# Side-chain changes in a nanobody against a HigB family toxin

The target was a type II toxin-antitoxin system HigB family toxin from Alphaproteobacteria.

Target sequence: MRIIARNTITDFAANHPETRAPLEHWFRITKAAEWNTPQEVLASFSKSKVLNAERVRFEIGGGDYRLIAAFDFRRKIVFIKFIGTHAEYDRIDALTVSKH

Starting nanobody, numbered sequentially along the chain: EVQLVESGGGVVQPGGSLRLSCAASGFTVSDYEMYWYRQAAGIERELIASIDDDGDIYYADSVKGRFTISRDNSENTMYLQMNSLRAEDTGLYYCVKILIEKTLGFLFREVWGQGTLVTVSS

Predicted structure:
Amino acid sequence: MRIIARNTITDFAANHPETRAPLEHWFRITKAAEWNTPQEVLASFSKSKVLNAERVRFEIGGGDYRLIAAFDFRRKIVFIKFIGTHAEYDRIDALTVSKH
Amino acid sequence: EVQLVESGGGVVQPGGSLRLSCAASGFTVSDYEMYWYRQAAGIERELIASIDDDGDIYYADSVKGRFTISRDNSENTMYLQMNSLRAEDTGLYYCVKILIEKTLGFLFREVWGQGTLVTVSS
């Protein structure tokens, strides 16, 4: 799938070096994927949670971090909406964060 | 402050060509992934092209082979060369950049230009 925006991953990893490997793993799997439904995403990332028709929350770095992505399954595009610690995730609205 | 200004839109016949420009200020275009969106009347905006900081390029299937994205660092400008224009290419064309807000985690905000109108009509 096309991932928007790649810089979000590299910038976060620069500020949180322990996340580099798990974010690179997430990126590699997601870039190679041809998912058509949120259920197919769960098959690849079993600890993830479907938030709505387009949004999925992922666990990164053994659950210490959260990533939210919005999916356009028809166009095979993934929009990264949030990356942060578990504590930071608990303080945002996962359905509306970075919604424009 | 980040600003984007589109230009180069106009009226053109089917089969014609236009080159759109996105002049950027407040950042260097080659350091970030940048995007072209279009919006026809009554339709949701569509991502049609992007170019990342490594030069990796995406095109929507609707424009592949007809449109070319590029950038010029000396002018700090992104371009969209549109060839073989069709009536369905009519719409308002926007350049977009993602701004990272580091307040509570990393949040992502789209910065949009005002748009440039492309009309393809006989």
């Amino acid at each position: 799938m096309r991932i928007i925006a790649r810089n979000t991953i590299t910038d976060f990893a620069a500020n949180h070096p322990e996340t580099r490997a798990p974010l690179e793993h997430w990126f590699r799997i997601t870039k190679a994927a041809e998912w058509n439904t949120p259920q197919e995403v769960l098959a690849s990332f079993s600890k993830s949670k479907v938030l709505n028709a387009e949004r999925v929350r992922f666990e990164i770095g053994g659950g210490d971090y959260r990533l939210i992505a919005a999916f356009d399954f028809r166009r095979k595009i993934v929009f990264i909406k949030f990356i942060g610690t578990h504590a930071e995730y608990d303080r945002i609205d996962a359905l509306t964060v970075s919604k424009h | 402050e980040v600003q984007l200004v589109e230009s180069g839109g106009g009226v053109v016949q089917p089969g014609g060509s236009l080159r759109l420009s996105c002049a950027a200020s407040g950042f260097t275009v080659s350091d970030y992934e940048m995007y072209w969106y279009r919006q026809a009347a009554g339709i949701e905006r569509e991502l049609i092209a992007s170019i990342d900081d490594d030069g990796d390029i995406y095109y929507a299937d609707s424009v592949k082979g007809r449109f070319t994205i590029s950038r010029d660092n000396s002018e700090n400008t992104m371009y969209l060369q549109m060839n073989s224009l069709r009536a369905e290419d009519t719409g308002l064309y926007y350049c977009v950049k993602i701004l990272i807000e580091k307040t509570l985690g990393f949040l992502f905000r789209e910065v949009w230009g005002q748009g440039t109108l492309v009309t393809v009509s006989s």

All structures and binding outcomes here were predicted by computer, not measured.

## 1. Y32F+I100N+F108M

In the binder, Tyr32 grazed target Asn7, and Ile100 lay against Thr8 and Asp11. Binder Phe108 covered target Thr8 and Ile80 through Ile83, its backbone hydrogen-bonding to Ser98.

The predicted effect on binding was negative. No reliable pose emerged, but polar asparagine may have replaced isoleucine's packing poorly.

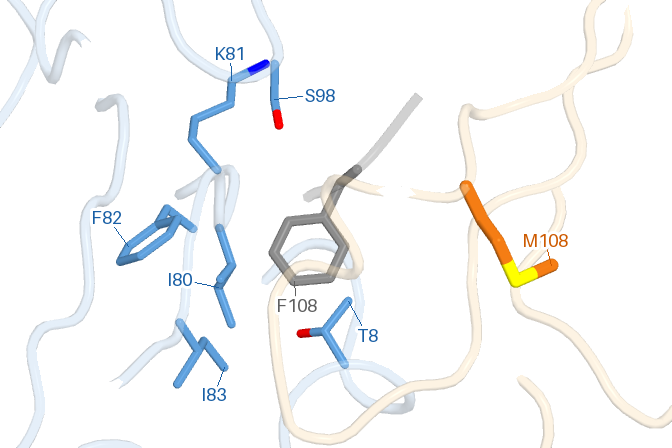
F108M overlaid on the earlier pose, with the old side chain gray, the new one orange and target residues, including Thr8 and Phe82, blue. Only one of the repeated predictions is pictured each time, with dashes for its possible hydrogen bonds; the text counts only contacts that most of the models share.

## 2. F106W+L107I+R109E

Binder Phe106 touched target Asp11, Phe12 and Asn15 and paired backbones with Ile83. Binder Leu107 met target Phe82 and Val97, while Arg109 brushed target His100.

This candidate was predicted to bind far less strongly than the running best. Its placement was uncertain, though tryptophan may have been too bulky beside the target helix.

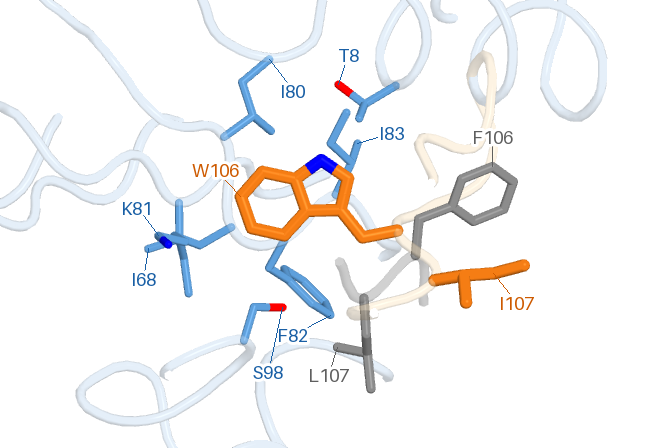
F106W+L107I overlaid on the earlier pose near target Phe82 and Ile83.

## 3. L104H+G105N+F106N

Binder Leu104 rested on target Glu88, Arg91 and Ile92, Gly105 bonded through its backbone to Glu88, and Phe106 met Phe12.

The changes likely made a looser binder, according to the prediction. No dependable pose showed why, but three polar replacements plausibly sacrificed hydrophobic packing.

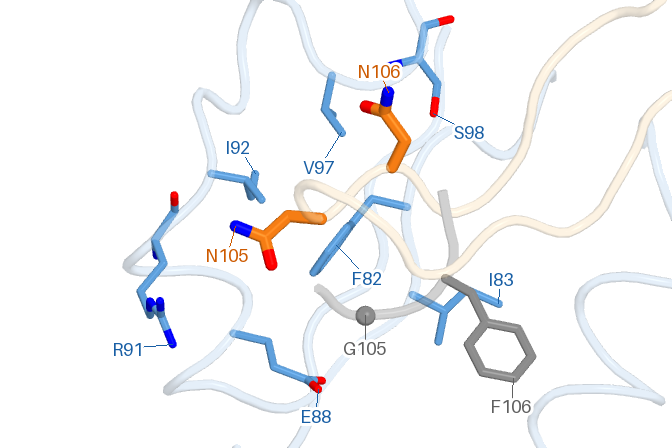
G105N+F106N overlaid on the earlier pose near target Ile83 and Glu88.

## 4. Y35V+L104W+G105H+E110Y

Binder Tyr35 contacted target Ile4, Leu104 and Gly105 engaged Glu88, and Glu110 skimmed target His100.

Together, these changes tended to worsen modelled binding. The geometry was unresolved, although enlarging both 104 and 105 could have crowded the CDR3 loop.

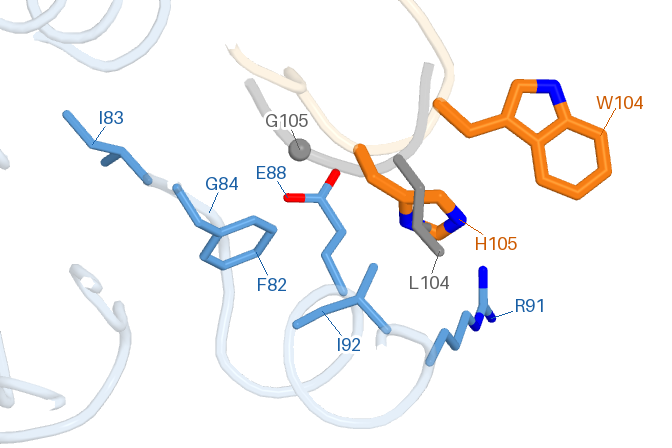
L104W+G105H beside target Glu88, Arg91 and Ile92.

## 5. Y35A+Y58R+F108W

Binder Tyr35 lay on target Ile4, Tyr58 on Arg2, and Phe108 on the strand around Lys81.

The combination was computed to reduce affinity and gave no trustworthy pose. Alanine may have lost packing, and the new arginine may have repelled target Arg2.

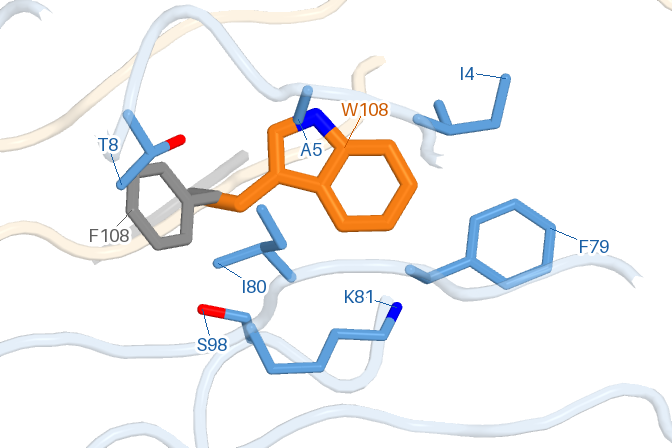
F108W near target Phe79, Ile80 and Lys81.

## 6. D56W+L104S+R109Y

Binder Asp56 formed salt bridges with target Arg2 and Lys31, Leu104 touched Ile92, and Arg109 scarcely reached target His100.

The expected effect on binding was negative. With no settled pose, losing the acid's charge and the leucine's packing was only a possible explanation.

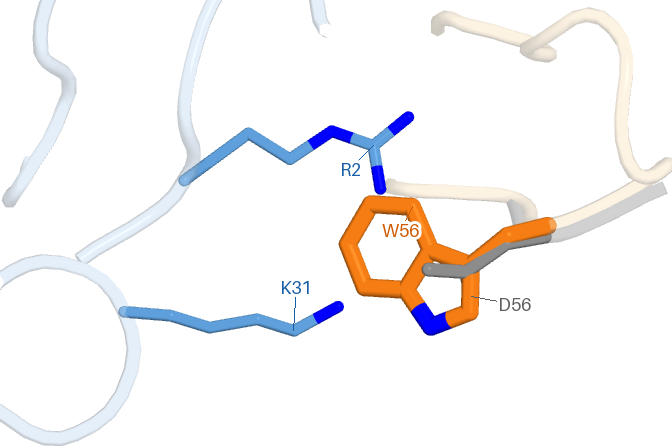
D56W overlaid on the earlier pose beside target Arg2 and Lys31.

## 7. D53H+I98Y+F106R

Binder Asp53 hydrogen-bonded to target Asn7, Ile98 grazed Ala5, and Phe106 sat against Phe12.

In the prediction, this candidate seemed to bind far less strongly than the running best. It could not be placed reliably; charged arginine probably made a poor partner for target Phe12.

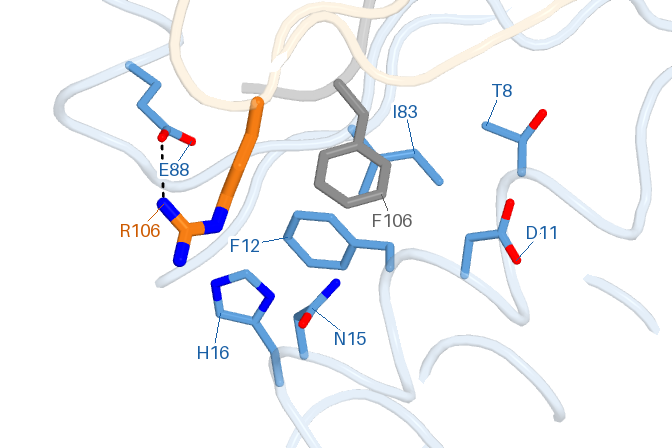
F106R near target Asp11, Phe12 and Asn15.

## 8. L104W+F108P+R109E

Binder Leu104 met target Ile92, Phe108 bonded through its backbone to Ser98, and Arg109 lightly touched target His100.

These changes were predicted to make a much looser binder, with no clear pose. Proline lacks both an aromatic ring and a backbone amide hydrogen, so it may have disrupted packing and bonding together.

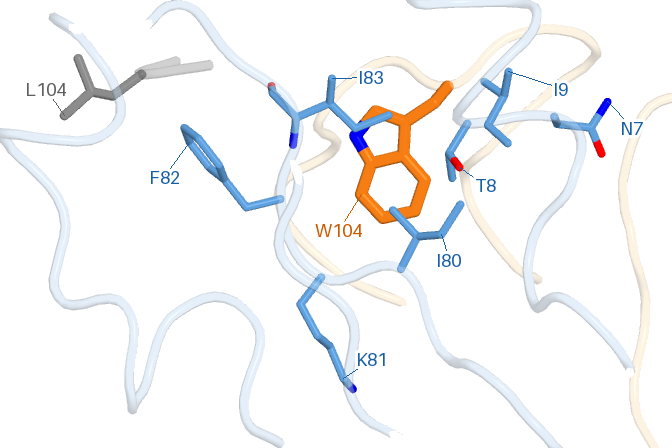
L104W overlaid on the earlier pose, with target Thr8, Phe82 and Ile83.

## 9. E33D+D53S+I100Y

Binder Glu33 formed a salt bridge with target Arg2. Its backbone and Asp53 both bonded to target Asn7, while Ile100 touched Thr8 and Asp11.

This set tended to leave predicted binding about the same, so the starting design remained the running best.

Asp33 gave up the salt bridge to touch target Ala5 and bond to the Arg6 backbone. Ser53 made no lasting contact, and Tyr100 met target Asp11 and Phe12. Gains and losses may have cancelled.

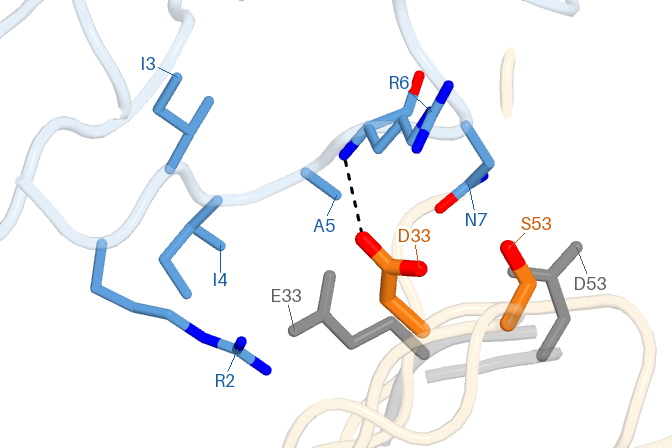
E33D+D53S near target Arg2, Ala5, Arg6 and Asn7.

## 10. E33Y+I100Y+F108M

Binder Glu33 paired with target Arg2, Ile100 touched Thr8 and Asp11, and Phe108 covered the Lys81 strand.

The combination was predicted to enhance affinity, and all three changes were carried forward.

Tyr33 lay on target Ile4 and Ala5. Tyr100 met target Ala5 and Thr8 and hydrogen-bonded to the Ile80 backbone, while Met108 touched Phe79 and paired backbones with Lys81. This strand bonding may have outweighed lost salt bridges to target Arg2, Arg6 and Lys31, though no change was tested alone.

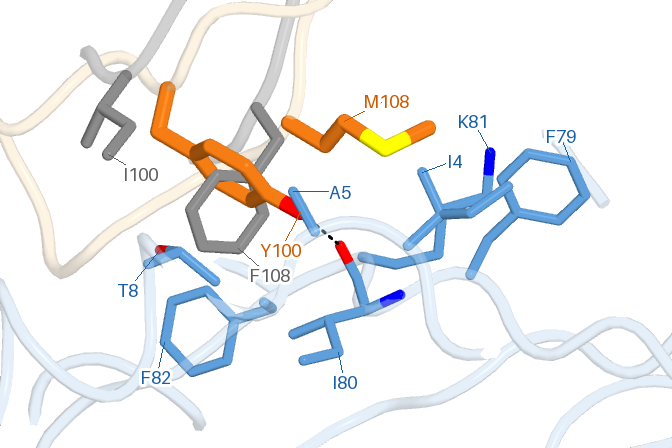
I100Y+F108M near target Thr8, Phe79, Ile80 and Lys81.

## 11. Y33D+D53S+Y100K+L104W

Binder Tyr33 touched target Ile4 and Ala5, Asp53 bonded to Asn7, Tyr100 bonded to Ile80, and Leu104 met Ile92.

The computed effect on binding was strongly negative. The pose was unreliable, but removing two tyrosines plausibly stripped packing from around target Ala5.

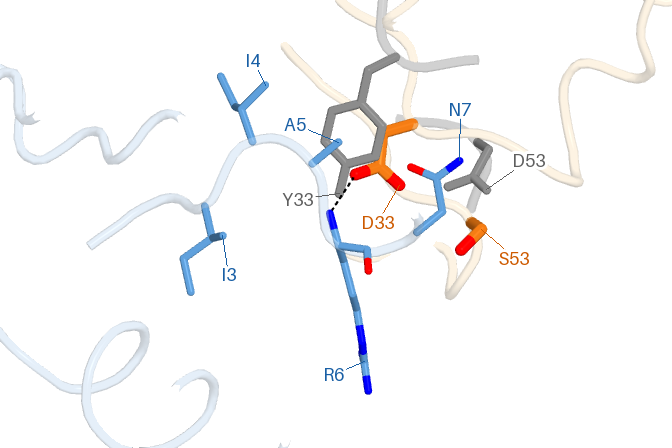
Y33D+D53S near target Ile4, Ala5 and Asn7.

## 12. D53Y+Y58F+F106I+L107I

Binder Asp53 engaged target Asn7, Tyr58 touched Arg2 and Ile77, Phe106 met Asp11 and Phe12, and Leu107 lay on Phe82.

As modelled, the candidate seemed to bind less strongly than the running best. Those contacts all survived, with Ile106 adding target Thr8 and Ile107 adding Val97 and Ser98, so the contacts did not explain the decline.

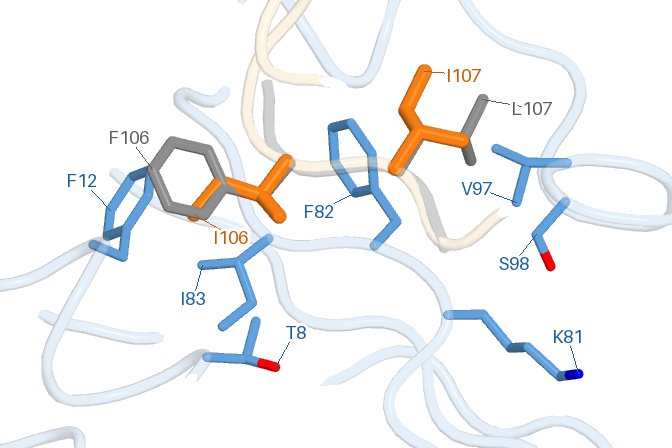
F106I+L107I near target Phe12, Phe82 and Val97.

## 13. Y33D+D53S+Y100R+L104W

Binder Tyr33 and Tyr100 both touched target Ala5, Asp53 engaged Asn7, and Leu104 rested on the Glu88 helix.

The changes were expected to make a far looser binder, without a credible pose. Arginine at 100 failed to rescue the combination in candidate 11, perhaps because neither flexible cation could mimic tyrosine's ring.

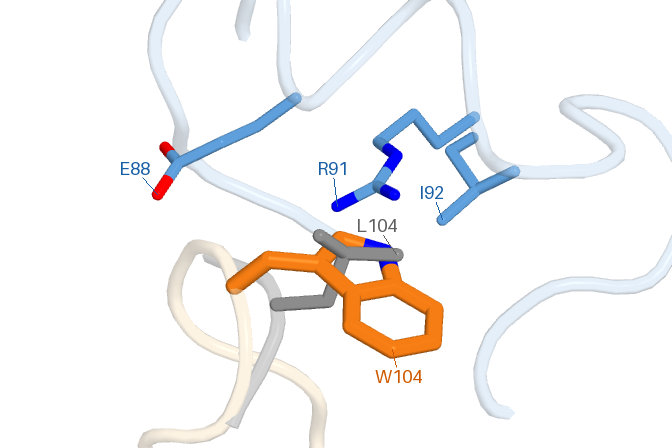
L104W beside target Glu88, Arg91 and Ile92.

## 14. Y100K+L104W+G105P

Binder Tyr100 bonded to the target's Ile80 backbone, while Leu104 and Gly105 engaged Glu88.

This trio greatly worsened predicted binding. Placement was uncertain, but exchanging flexible glycine for rigid proline could have distorted the loop and cost its backbone bond.

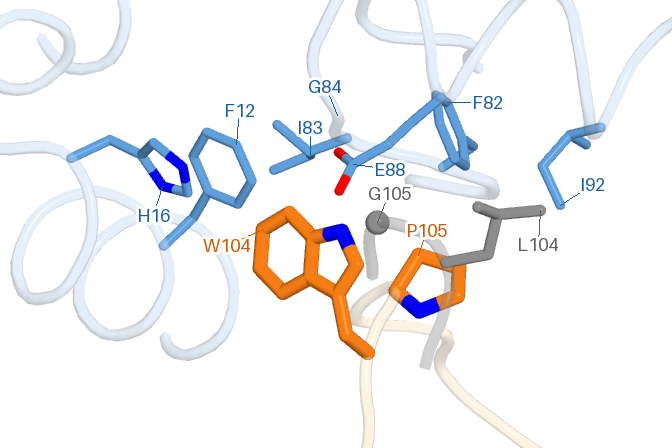
L104W+G105P overlaid on the earlier pose near target Glu88 and Ile92.

## 15. Y33L+I98V+Y100H

Binder Tyr33 covered target Ile4 and Ala5, Ile98 brushed Ile4, and Tyr100 reached the Ile80 backbone.

The combination was computed to reduce affinity sharply. No firm pose emerged; three smaller side chains may have left this patch underfilled.

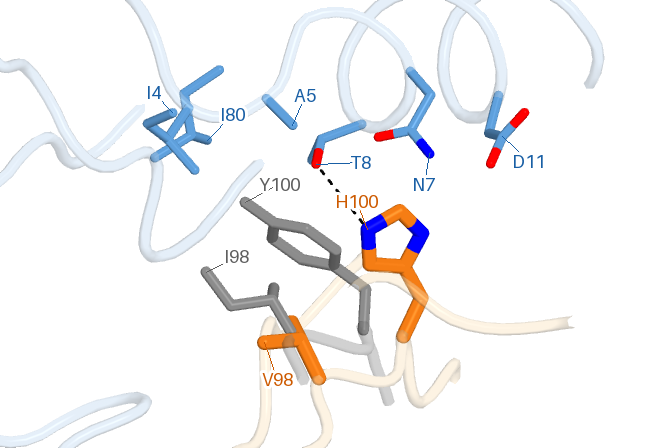
I98V+Y100H near target Ile4, Thr8 and Ile80.

## 16. D53S+F106W+M108F

Binder Asp53 bonded to target Asn7, Phe106 touched Asp11 and Phe12, and Met108 lay on Phe79 and Lys81.

The predicted effect on binding was strongly negative, and the pose was doubtful. As in candidate 2, tryptophan at 106 may have been oversized, although other changes accompanied it both times.

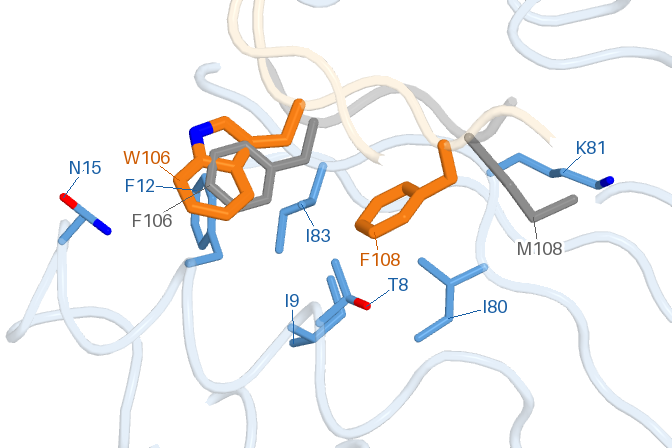
F106W+M108F near target Phe12, Asn15 and Lys81.

## 17. Y33E+D53T+F106Y+M108F

Binder Tyr33 touched target Ile4 and Ala5, Asp53 engaged Asn7, Phe106 met Asp11 and Phe12, and Met108 paired with Lys81.

This candidate was predicted to bind far more strongly than the running best, and replaced it.

The restored Glu33 regained its salt bridge to target Arg2, and Thr53 rested on Asn7. Tyr106 kept the ring packing and added a hydrogen bond to target Asn15, presumably through its hydroxyl. The restored Phe108 kept the backbone pairing while adding target Ile80 and Ser98, and binder Asp54 again paired with target Arg6. Charge pairing and fuller packing probably both helped.

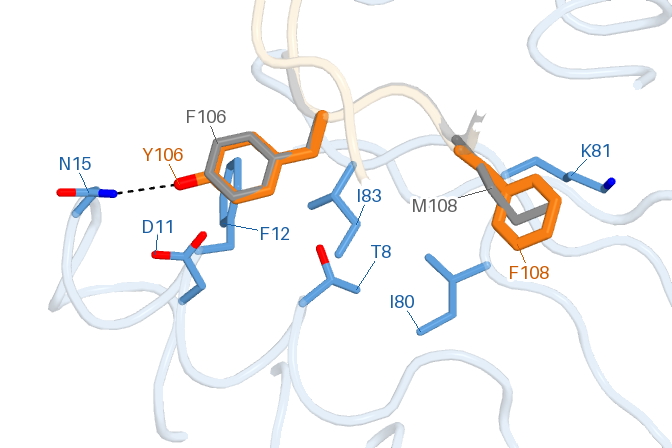
F106Y+M108F near target Phe12, Asn15, Ile80 and Lys81.

## 18. D56E+I98R+F108H+E110L

The backbone of binder Asp56 bonded to target Arg2. Binder Ile98 met target Ile4, Phe108 covered Phe79 through Lys81, and Glu110 grazed target His100.

These changes greatly worsened modelled binding. The pose was unresolved, but arginine and histidine probably suited the largely hydrophobic strand surface poorly.

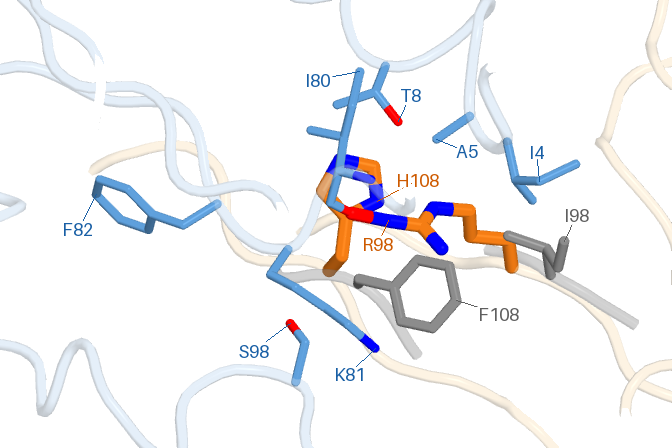
I98R+F108H near target Ile4, Ile80 and Lys81.

## 19. Y58D+Y100R+Y106F

Binder Tyr58 touched target Arg2 and Ile77 and bonded to the Arg75 backbone. Tyr100 bonded to the backbones of target Ala5 and Ile80, and Tyr106 to the Asn15 side chain.

The combination was predicted to reduce affinity greatly. No dependable pose remained, possibly because all three tyrosines' side-chain hydrogen bonds were lost.

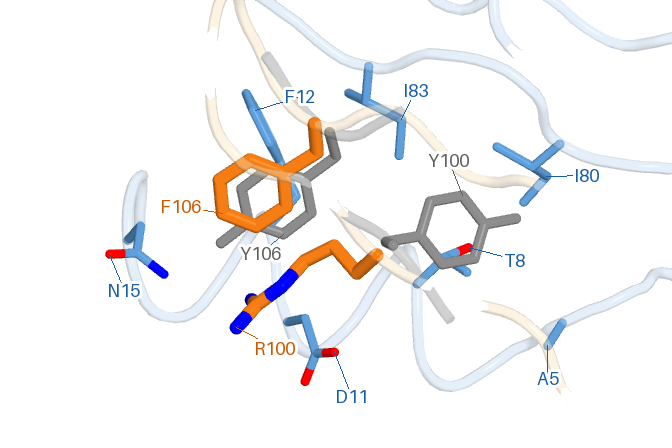
Y100R+Y106F near target Ala5, Asn15 and Ile80.

## The overall best and what the predictions favored

Candidate 17 was best, with far stronger predicted binding than the start. Its net changes were D53T+I100Y+F106Y.

Final sequence: EVQLVESGGGVVQPGGSLRLSCAASGFTVSDYEMYWYRQAAGIERELIASIDTDGDIYYADSVKGRFTISRDNSENTMYLQMNSLRAEDTGLYYCVKILYEKTLGYLFREVWGQGTLVTVSS

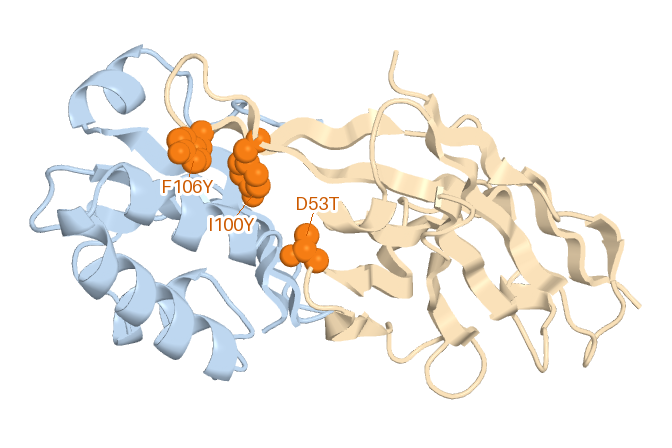
The final complex, with the target pale blue, the binder pale orange and side chains differing from the start as orange spheres.

The predictions favored a CDR3 with Tyr100 reaching the target's backbone, Tyr106 against target Phe12 and Asn15, and Phe108 along the Lys81 strand. Binder Leu104 and Gly105 fitted the target's Glu88 helix, and Leu107 covered Phe82. Nearby, binder Tyr35, Ile98 and Tyr58 supplied packing for target Ile4 and Ile77, while the acidic Glu33 and Asp54 complemented target Arg2 and Arg6.

They disfavored candidates with basic residues at binder position 100, tryptophan at 104 or 106, replacements for Gly105, or proline, histidine or tryptophan at 108. Because changes always came in groups, these preferences remained inferences about individual positions.